Interviewer: A tryptophan stands out in a loop of our target, the bacterial Immunity protein 32, and the binder is a nanobody.

The target sequence is: MILTVELEKAEHPGVALCFDREGLDLLIAKLETLRNRPDHMHLMTPSWAGDALNEEKEGGERYEIVKSLRLVRVP

The starting nanobody is: QLQLVESGGGLVQAGGSLRLSCTASGSVYIQGWFRQGPGKEREFVAYITVRFGDTYYADSVKGRFTISRDNAKNTLYLQMNSLKSEDTAVYYCAALKSYVEDSDVWGKGTRVTVSS

Predicted starting complex, target first:
């Protein structure tokens, strides 16, 4: 399963959200828990007890792994 | 350079309580506790996010341990209640000082021994 958040090493960095089919399904399931009311969650890498984000980079040397993603469903 | 200084470890009888502290010398994004028991791999205990105060616990400590933070003092706490012999470990304070690779910082650890 692949699910990563990666930050481009640039003056104006872009963010890449990388996933295979299984990672996509996991991300969708996480987002569904936020559908019906304002709430938030943290997706973390395994080094911080996360079960969603990977630490193995999918991008090249121009990217860095992001260890924490906060999802916020606003009102 | 960010430094984390733990305190509060010691010897305590099973069923007792202990409070650990960890002061950070600079800004942190997430701060938490990990522990390593004799002959075991390091394991996650709990973390708290600094800006929003979200808390997360390992199943083995949920309901017995409480993580909190005094943002004015830049100090993380772990209140450990109903201690068991399996809680015996070196407890490490850890932090993410930023959001990307190479941002993890670790303290030297404080020893907790729970006796029967």
């Amino acid at each position: 399963m692949i699910l990563t958040v990666e930050l481009e090493k640039a003056e104006h960095p872009g963010v890449a959200l990388c996933f295979d089919r299984e990672g996509l399904d996991l991300l969708i399931a996480k987002l569904e828990t936020l559908r019906n009311r304002p709430d938030h969650m943290h997706l973390m890498t395994p080094s911080w007890a996360g079960d969603a984000l990977n630490e193995e980079k999918e991008g090249g040397e121009r990217y860095e792994i992001v260890k924490s993603l906060r999802l916020v469903r606003v009102p | 350079q960010l430094q984390l200084v733990e305190s509060g470890g010691g010897l305590v009888q099973a069923g007792g309580s202990l409070r650990l502290s960890c002061t950070a010398s600079g800004s942190v994004y997430i701060q938490g506790w990990f522990r390593q028991g004799p002959g075991k791999e390091r394991e996650f205990v709990a973390y708290i996010t600094v800006r929003f105060g979200d808390t997360y616990y390992a199943d083995s400590v949920k309901g017995r341990f409480t993580i909190s933070r005094d943002n004015a003092k830049n100090t993380l706490y772990l209140q450990m209640n109903s201690l068991k012999s399996e809680d015996t470990a070196v407890y490490y304070c850890a932090a993410l000082k930023s959001y990307v690779e190479d941002s993890d910082v670790w303290g030297k650890g404080t020893r907790v021994t729970v006796s029967s």

How should we read the comparisons?

Designer: Every structure and outcome is a computed prediction about the interface, unconfirmed by experiment. Each design is compared with the template, the best design so far. Numbering is sequential along each chain and follows no antibody convention.

Interviewer: What does changing the binder's tyrosine 56 to histidine do, just past CDR2?

Designer: Predicted binding is essentially unchanged. Neither this design nor the start is placed reliably on the target, so there are no contacts to compare.

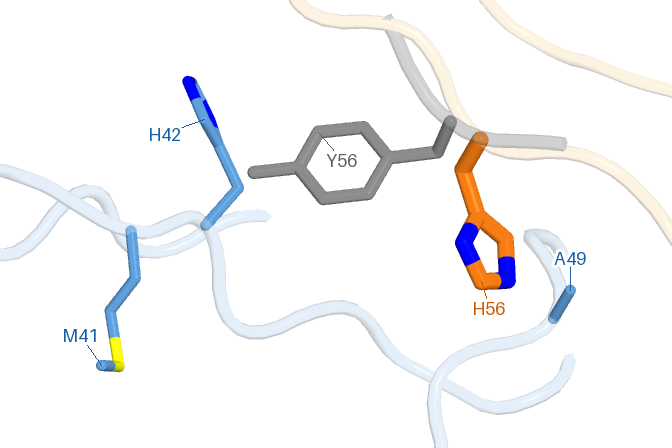
Tyrosine 56 (gray, old) to histidine (orange, new), with target Met41, His42 and Ala49 in blue. Dashes in these pictures mark polar contacts in a single prediction; a bond that most other predictions lack is treated as absent in the text.

Interviewer: And tyrosine 56 to aspartate?

Designer: Predicted binding again stays about level. A negative charge here leaves the docking just as uncertain, and the start remains the template.

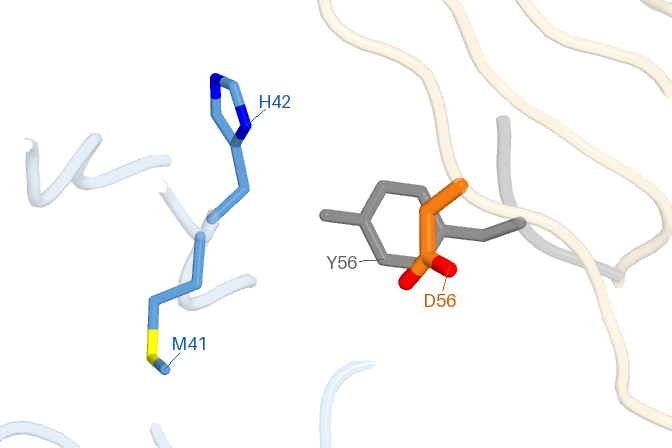
Tyrosine 56 to aspartate, with target Met41 and His42.

Interviewer: What about alanine 95 to methionine, at the base of CDR3?

Designer: That is predicted to impair binding. The longer side chain may be hard to accommodate, but without a dependable pose that is a guess.

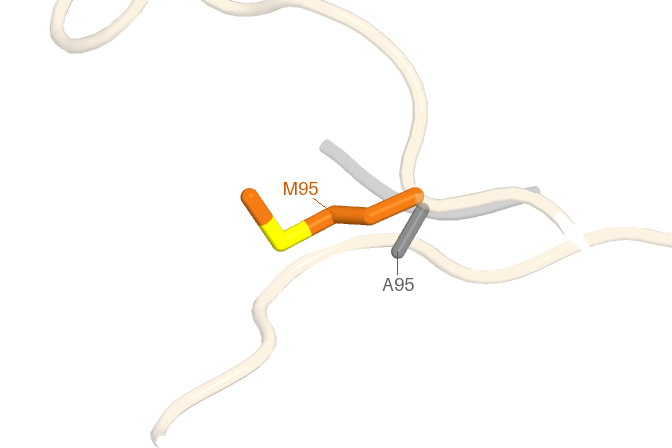
Alanine 95 to methionine, with the old binder overlaid on the new pose.

Interviewer: And its neighbor, alanine 94 to methionine?

Designer: This design is also expected to be a weaker binder. Its placement is unresolved, so contacts cannot say why. Both alanines stay.

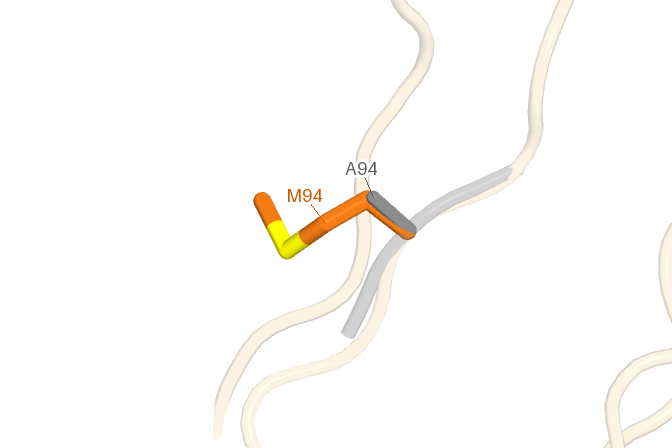
Alanine 94 to methionine, with the old binder overlaid on the new pose.

Interviewer: Suppose CDR3 takes valine 100 to arginine and aspartate 104 to lysine.

Designer: Predicted binding is reduced. The loop becomes more positive, but the complex remains uncertain, and the two effects cannot be separated.

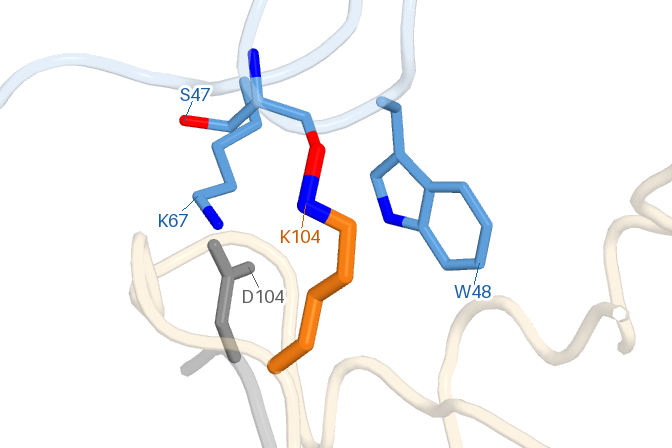
Aspartate 104 to lysine, with target Ser47, Trp48 and Lys67.

Interviewer: In the same loop, what about tyrosine 99 to proline with aspartate 102 to threonine?

Designer: Predicted binding is improved, and this becomes the template. A credible pose now appears, with binder Thr102 resting against target Glu64, Ile65 and Val66, while Pro99 only grazes Val66 and Ser68. Threonine plausibly suits this partly hydrophobic stretch and avoids putting a negative charge beside Glu64. Proline may stiffen the loop, so neither replacement gets sole credit.

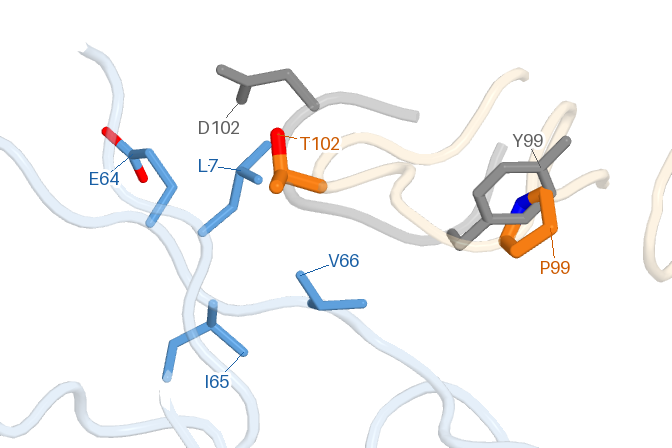
Tyrosine 99 to proline and aspartate 102 to threonine, overlaid on the new pose, with target Leu7, Glu64, Ile65 and Val66.

Interviewer: How does phenylalanine 52 to tyrosine, in CDR2, fare alongside threonine 102 to asparagine?

Designer: The pair is predicted to weaken binding. Binder Phe52 lies against target His40 and Arg70, whereas tyrosine keeps only Arg70, and Asn102 finds no lasting partner. Elsewhere, binder Asp54 gains a salt bridge to Arg70 and Pro99 a backbone hydrogen bond to Lys67, but Tyr29 loses its packing against Arg70, as does Asp104 against the target's loop tryptophan, Trp48. The gains apparently fail to cover the losses.

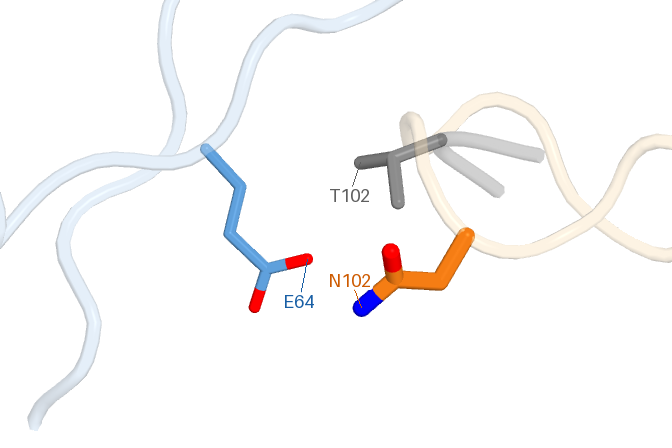
Threonine 102 to asparagine, overlaid on the new pose, with target Glu64.

Interviewer: What about aspartate 54 to glutamate, also in CDR2?

Designer: Predicted binding is reduced. Aspartate touches and hydrogen bonds to target His40. Glutamate does the same and adds a hydrogen bond to His42, but binder Tyr29 comes away from target Arg70. The longer reach may shift the fit, so an extra hydrogen bond need not help.

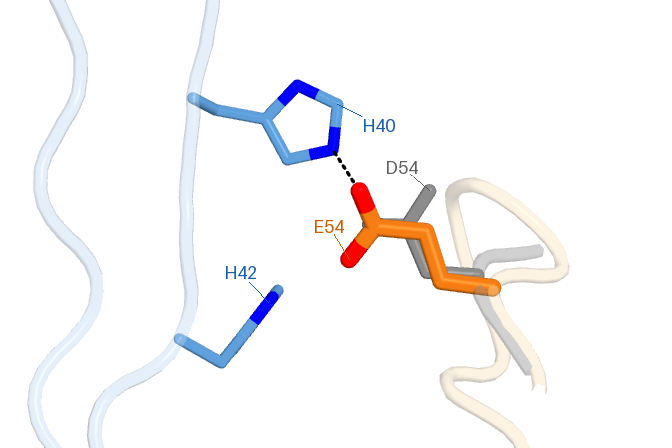
Aspartate 54 to glutamate, with target His40 and His42.

Interviewer: And alanine 95 to isoleucine with threonine 102 to valine?

Designer: This is expected to be a much weaker binder. In the template, Ala95 just brushes target Trp48 and Thr102 lies along Glu64 to Val66, but the variant has no reliable placement. Added bulk at 95, the missing hydroxyl at 102, or both could be responsible.

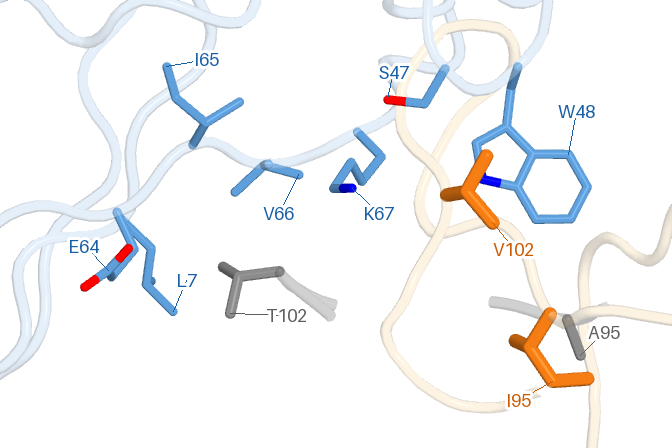
Alanine 95 to isoleucine and threonine 102 to valine, overlaid on the template's pose, with target residues including Trp48, Glu64, Ile65 and Val66.

Interviewer: What happens with glutamate 101 to isoleucine and threonine 102 to glycine?

Designer: Predicted binding falls. Binder Glu101 only skims target Ile65, Val66 and Lys67, and isoleucine finds a hydrophobic partner in Leu7. However, glycine gives up the threonine's contacts and may loosen the loop, which could outweigh that gain.

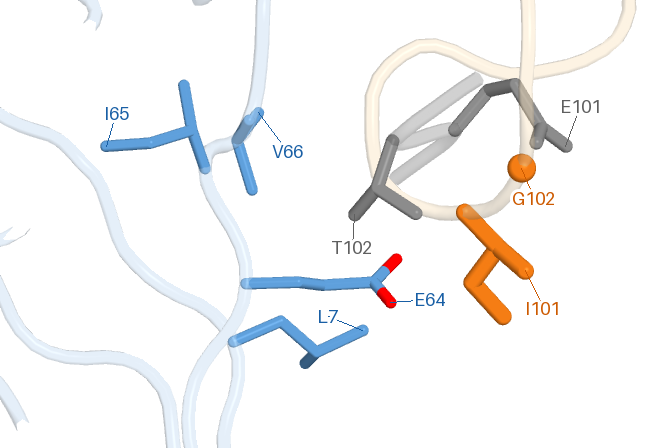
Glutamate 101 to isoleucine and threonine 102 to glycine, with target Leu7, Glu64, Ile65 and Val66.

Interviewer: How about threonine 49 to aspartate, in CDR2, with aspartate 104 to alanine?

Designer: Together they are predicted to impair binding. Binder Asp49 keeps the threonine's contact with target His42, hydrogen bonds to it and forms a salt bridge with Arg70. Binder Phe44 and Asp54 also gain packing. But Asp104 lies against target Trp48, hydrogen bonds to it and pairs with the positive Lys67, while alanine scarcely reaches either. That loss probably dominates.

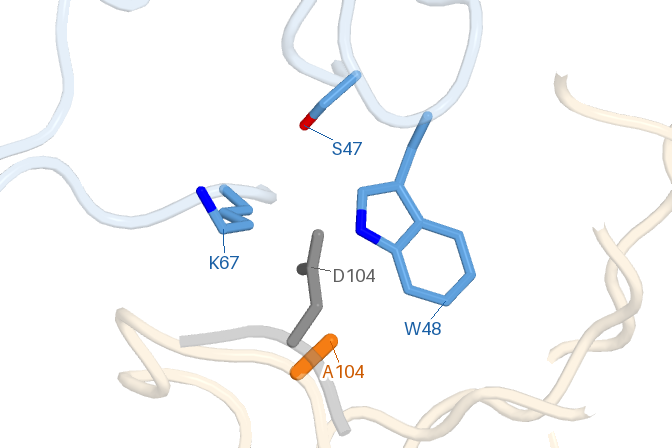
Aspartate 104 to alanine, with target Ser47, Trp48 and Lys67.

Interviewer: What does glycine 32 to tryptophan do, just after CDR1?

Designer: Predicted binding is sharply reduced. Binder Gly32 sits at the edge of contact with target Trp48, and with the replacement the docking becomes uncertain. A large ring here may fill the space that the target's own tryptophan needs.

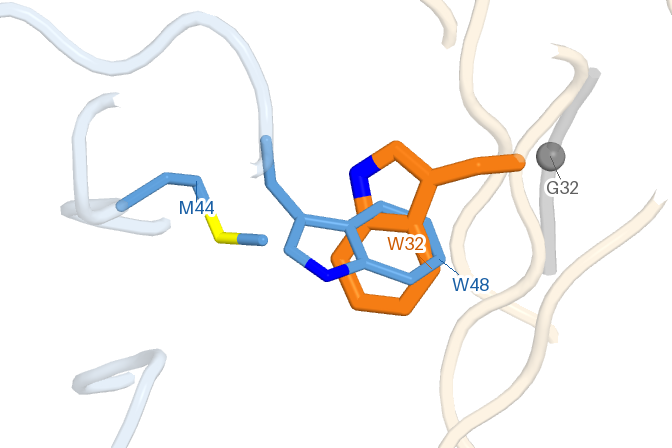
Glycine 32 to tryptophan, overlaid on the template's pose, with target Met44 and Trp48.

Interviewer: And leucine 96 to phenylalanine, in CDR3?

Designer: It is expected to be a weaker binder. Leucine nestles against target Trp48 and Lys67, and phenylalanine keeps both while adding Met44 and Ser68. The contacts alone do not explain the decline.

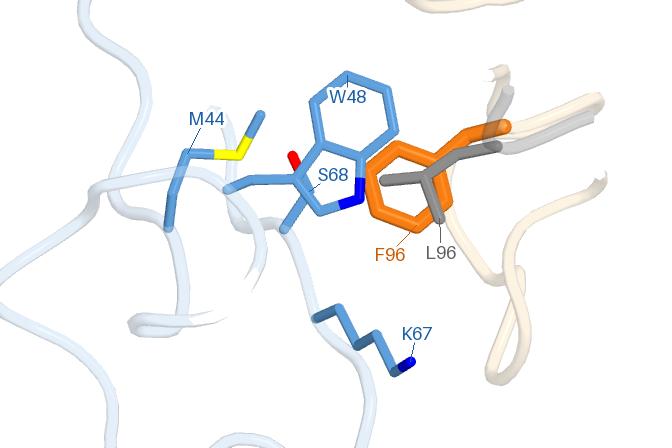
Leucine 96 to phenylalanine, with target Met44, Trp48, Lys67 and Ser68.

Interviewer: What about alanine 95 to valine with leucine 96 to serine?

Designer: Predicted binding drops steeply, and the pose is no longer trustworthy. Small, polar serine is unlikely to match leucine against target Trp48 and Lys67. Valine may contribute too, since the other designs that enlarge binder Ala95 also fare poorly.

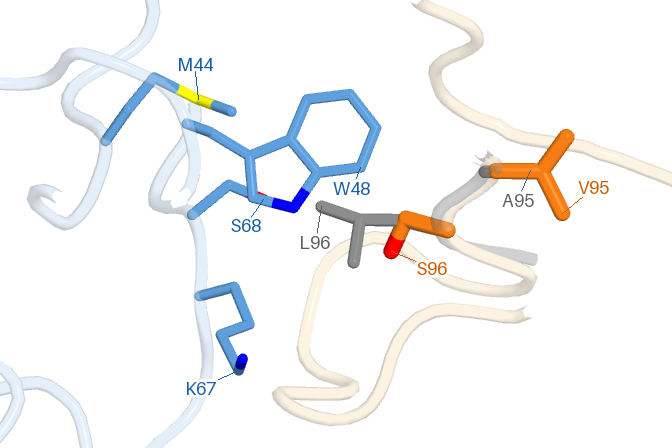
Alanine 95 to valine and leucine 96 to serine, overlaid on the template's pose, with target Met44, Trp48, Lys67 and Ser68.

Interviewer: Back in CDR2, what does arginine 51 to alanine do?

Designer: It is predicted to improve binding, and the design becomes the template. Binder Arg51 presses against target Arg70, bringing two positive charges together. Alanine hardly meets Arg70, so relief of repulsion is the likely benefit. Binder Glu101 also gains a backbone hydrogen bond with target Lys67.

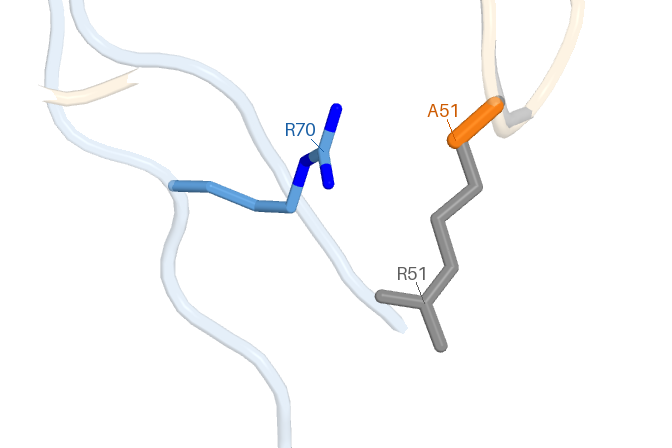
Arginine 51 to alanine, with target Arg70.

Interviewer: And glutamate 101 to alanine?

Designer: This design is expected to be a stronger binder and takes over as the template. The hydrogen bond to target Lys67 persists, since it joins the two backbones, and binder Val100 now settles against target Leu7. A smaller side chain may let the loop sit more snugly.

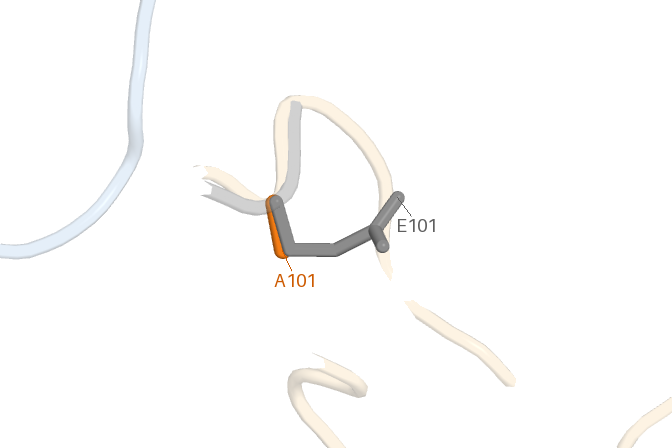
Glutamate 101 to alanine, with no target residue close enough to draw.

Interviewer: What happens with aspartate 104 to proline?

Designer: Predicted binding is greatly reduced. Proline still leans on target Trp48, but it loses the hydrogen bond to that residue and the salt bridge to Lys67. This suggests that the polar interactions matter, although proline may also distort the backbone.

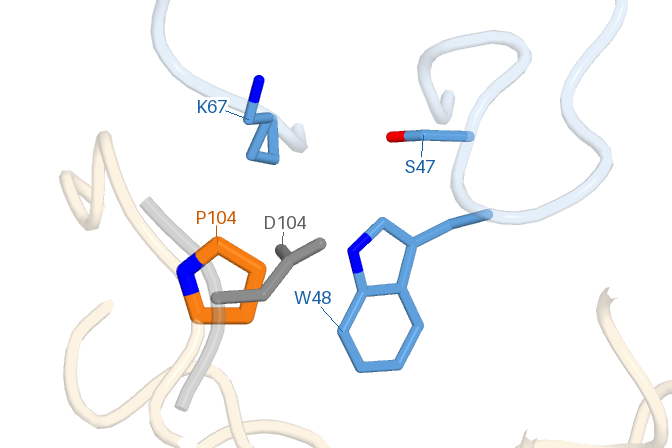
Aspartate 104 to proline, with target Ser47, Trp48 and Lys67.

Interviewer: And alanine 101 to lysine?

Designer: That is predicted to impair binding severely. The backbone hydrogen bond with target Lys67 disappears, and lysine makes no stable contact in return. Its length, or its positive charge near Lys67, may push the loop away.

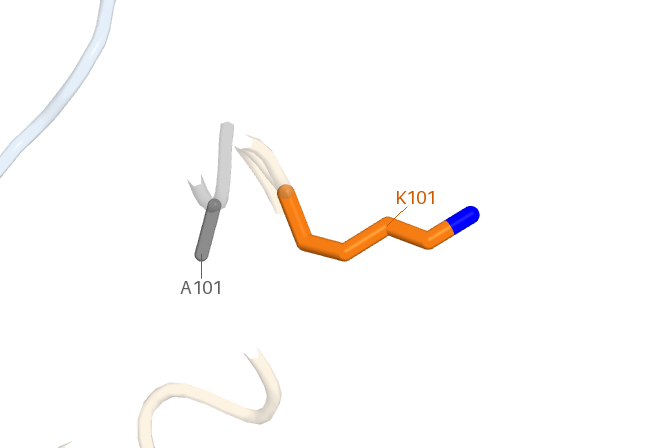
Alanine 101 to lysine, with no target residue close enough to draw.

Interviewer: How about glycine 32 to tryptophan with aspartate 54 to valine?

Designer: This is expected to be a far weaker binder, with no dependable placement. Valine's side chain cannot make the aspartate's hydrogen bond to target His40. Still, tryptophan at 32 is very damaging alone, perhaps by crowding target Trp48, so valine's share is unknown.

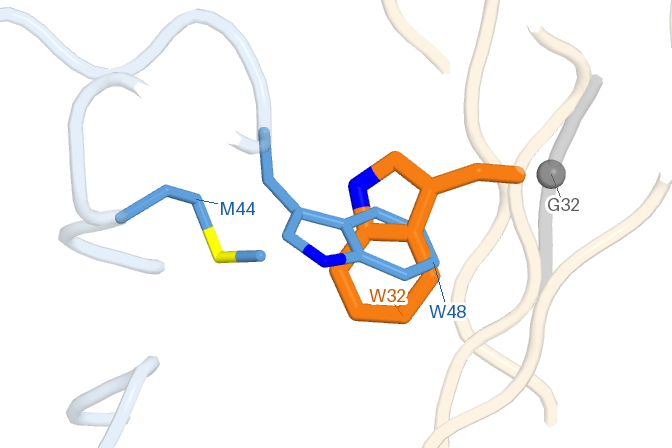
Glycine 32 to tryptophan, overlaid on the template's pose, with target Met44 and Trp48.

Interviewer: Which design comes out best overall?

Designer: The one carrying tyrosine 99 to proline, aspartate 102 to threonine, arginine 51 to alanine and glutamate 101 to alanine. Its predicted binding is far better than the start's, and its interface is modelled with confidence.

Its sequence is: QLQLVESGGGLVQAGGSLRLSCTASGSVYIQGWFRQGPGKEREFVAYITVAFGDTYYADSVKGRFTISRDNAKNTLYLQMNSLKSEDTAVYYCAALKSPVATSDVWGKGTRVTVSS

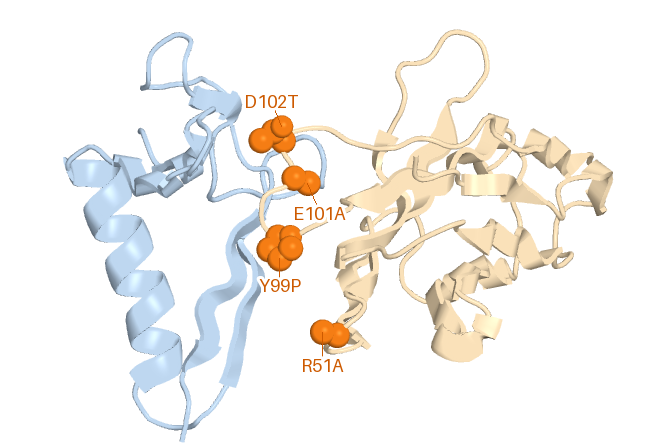
The whole final complex, with the target pale blue, the binder pale orange and side chains that differ from the start as orange spheres.

Interviewer: So what does this target want from a binder?

Designer: The predictions favor a hydrophobic cradle for target Trp48, made of binder Ile30, Phe34, Tyr47, Ala94 and Leu96. Beside it, they favor aspartate at 104, which hydrogen bonds to Trp48 and pairs with Lys67.

Along CDR3, they favor valine at 100 against target Leu7, a small residue at 101 with its backbone bonded to Lys67, and threonine at 102 against Leu7 and Glu64 to Val66, though no design changes 102 alone. On the target's strands, binder Asp54 and Phe52 meet His40, Thr49 meets His42, and Tyr29 and Phe52 offer aromatic rings to Arg70.

They disfavor positive charge at binder positions 51 and 101, bulk at 32 and 95 and possibly 94, and proline at 104. Even glutamate at 54 and phenylalanine at 96, which reach more of the target, are predicted to bind less well than the smaller residues they replace.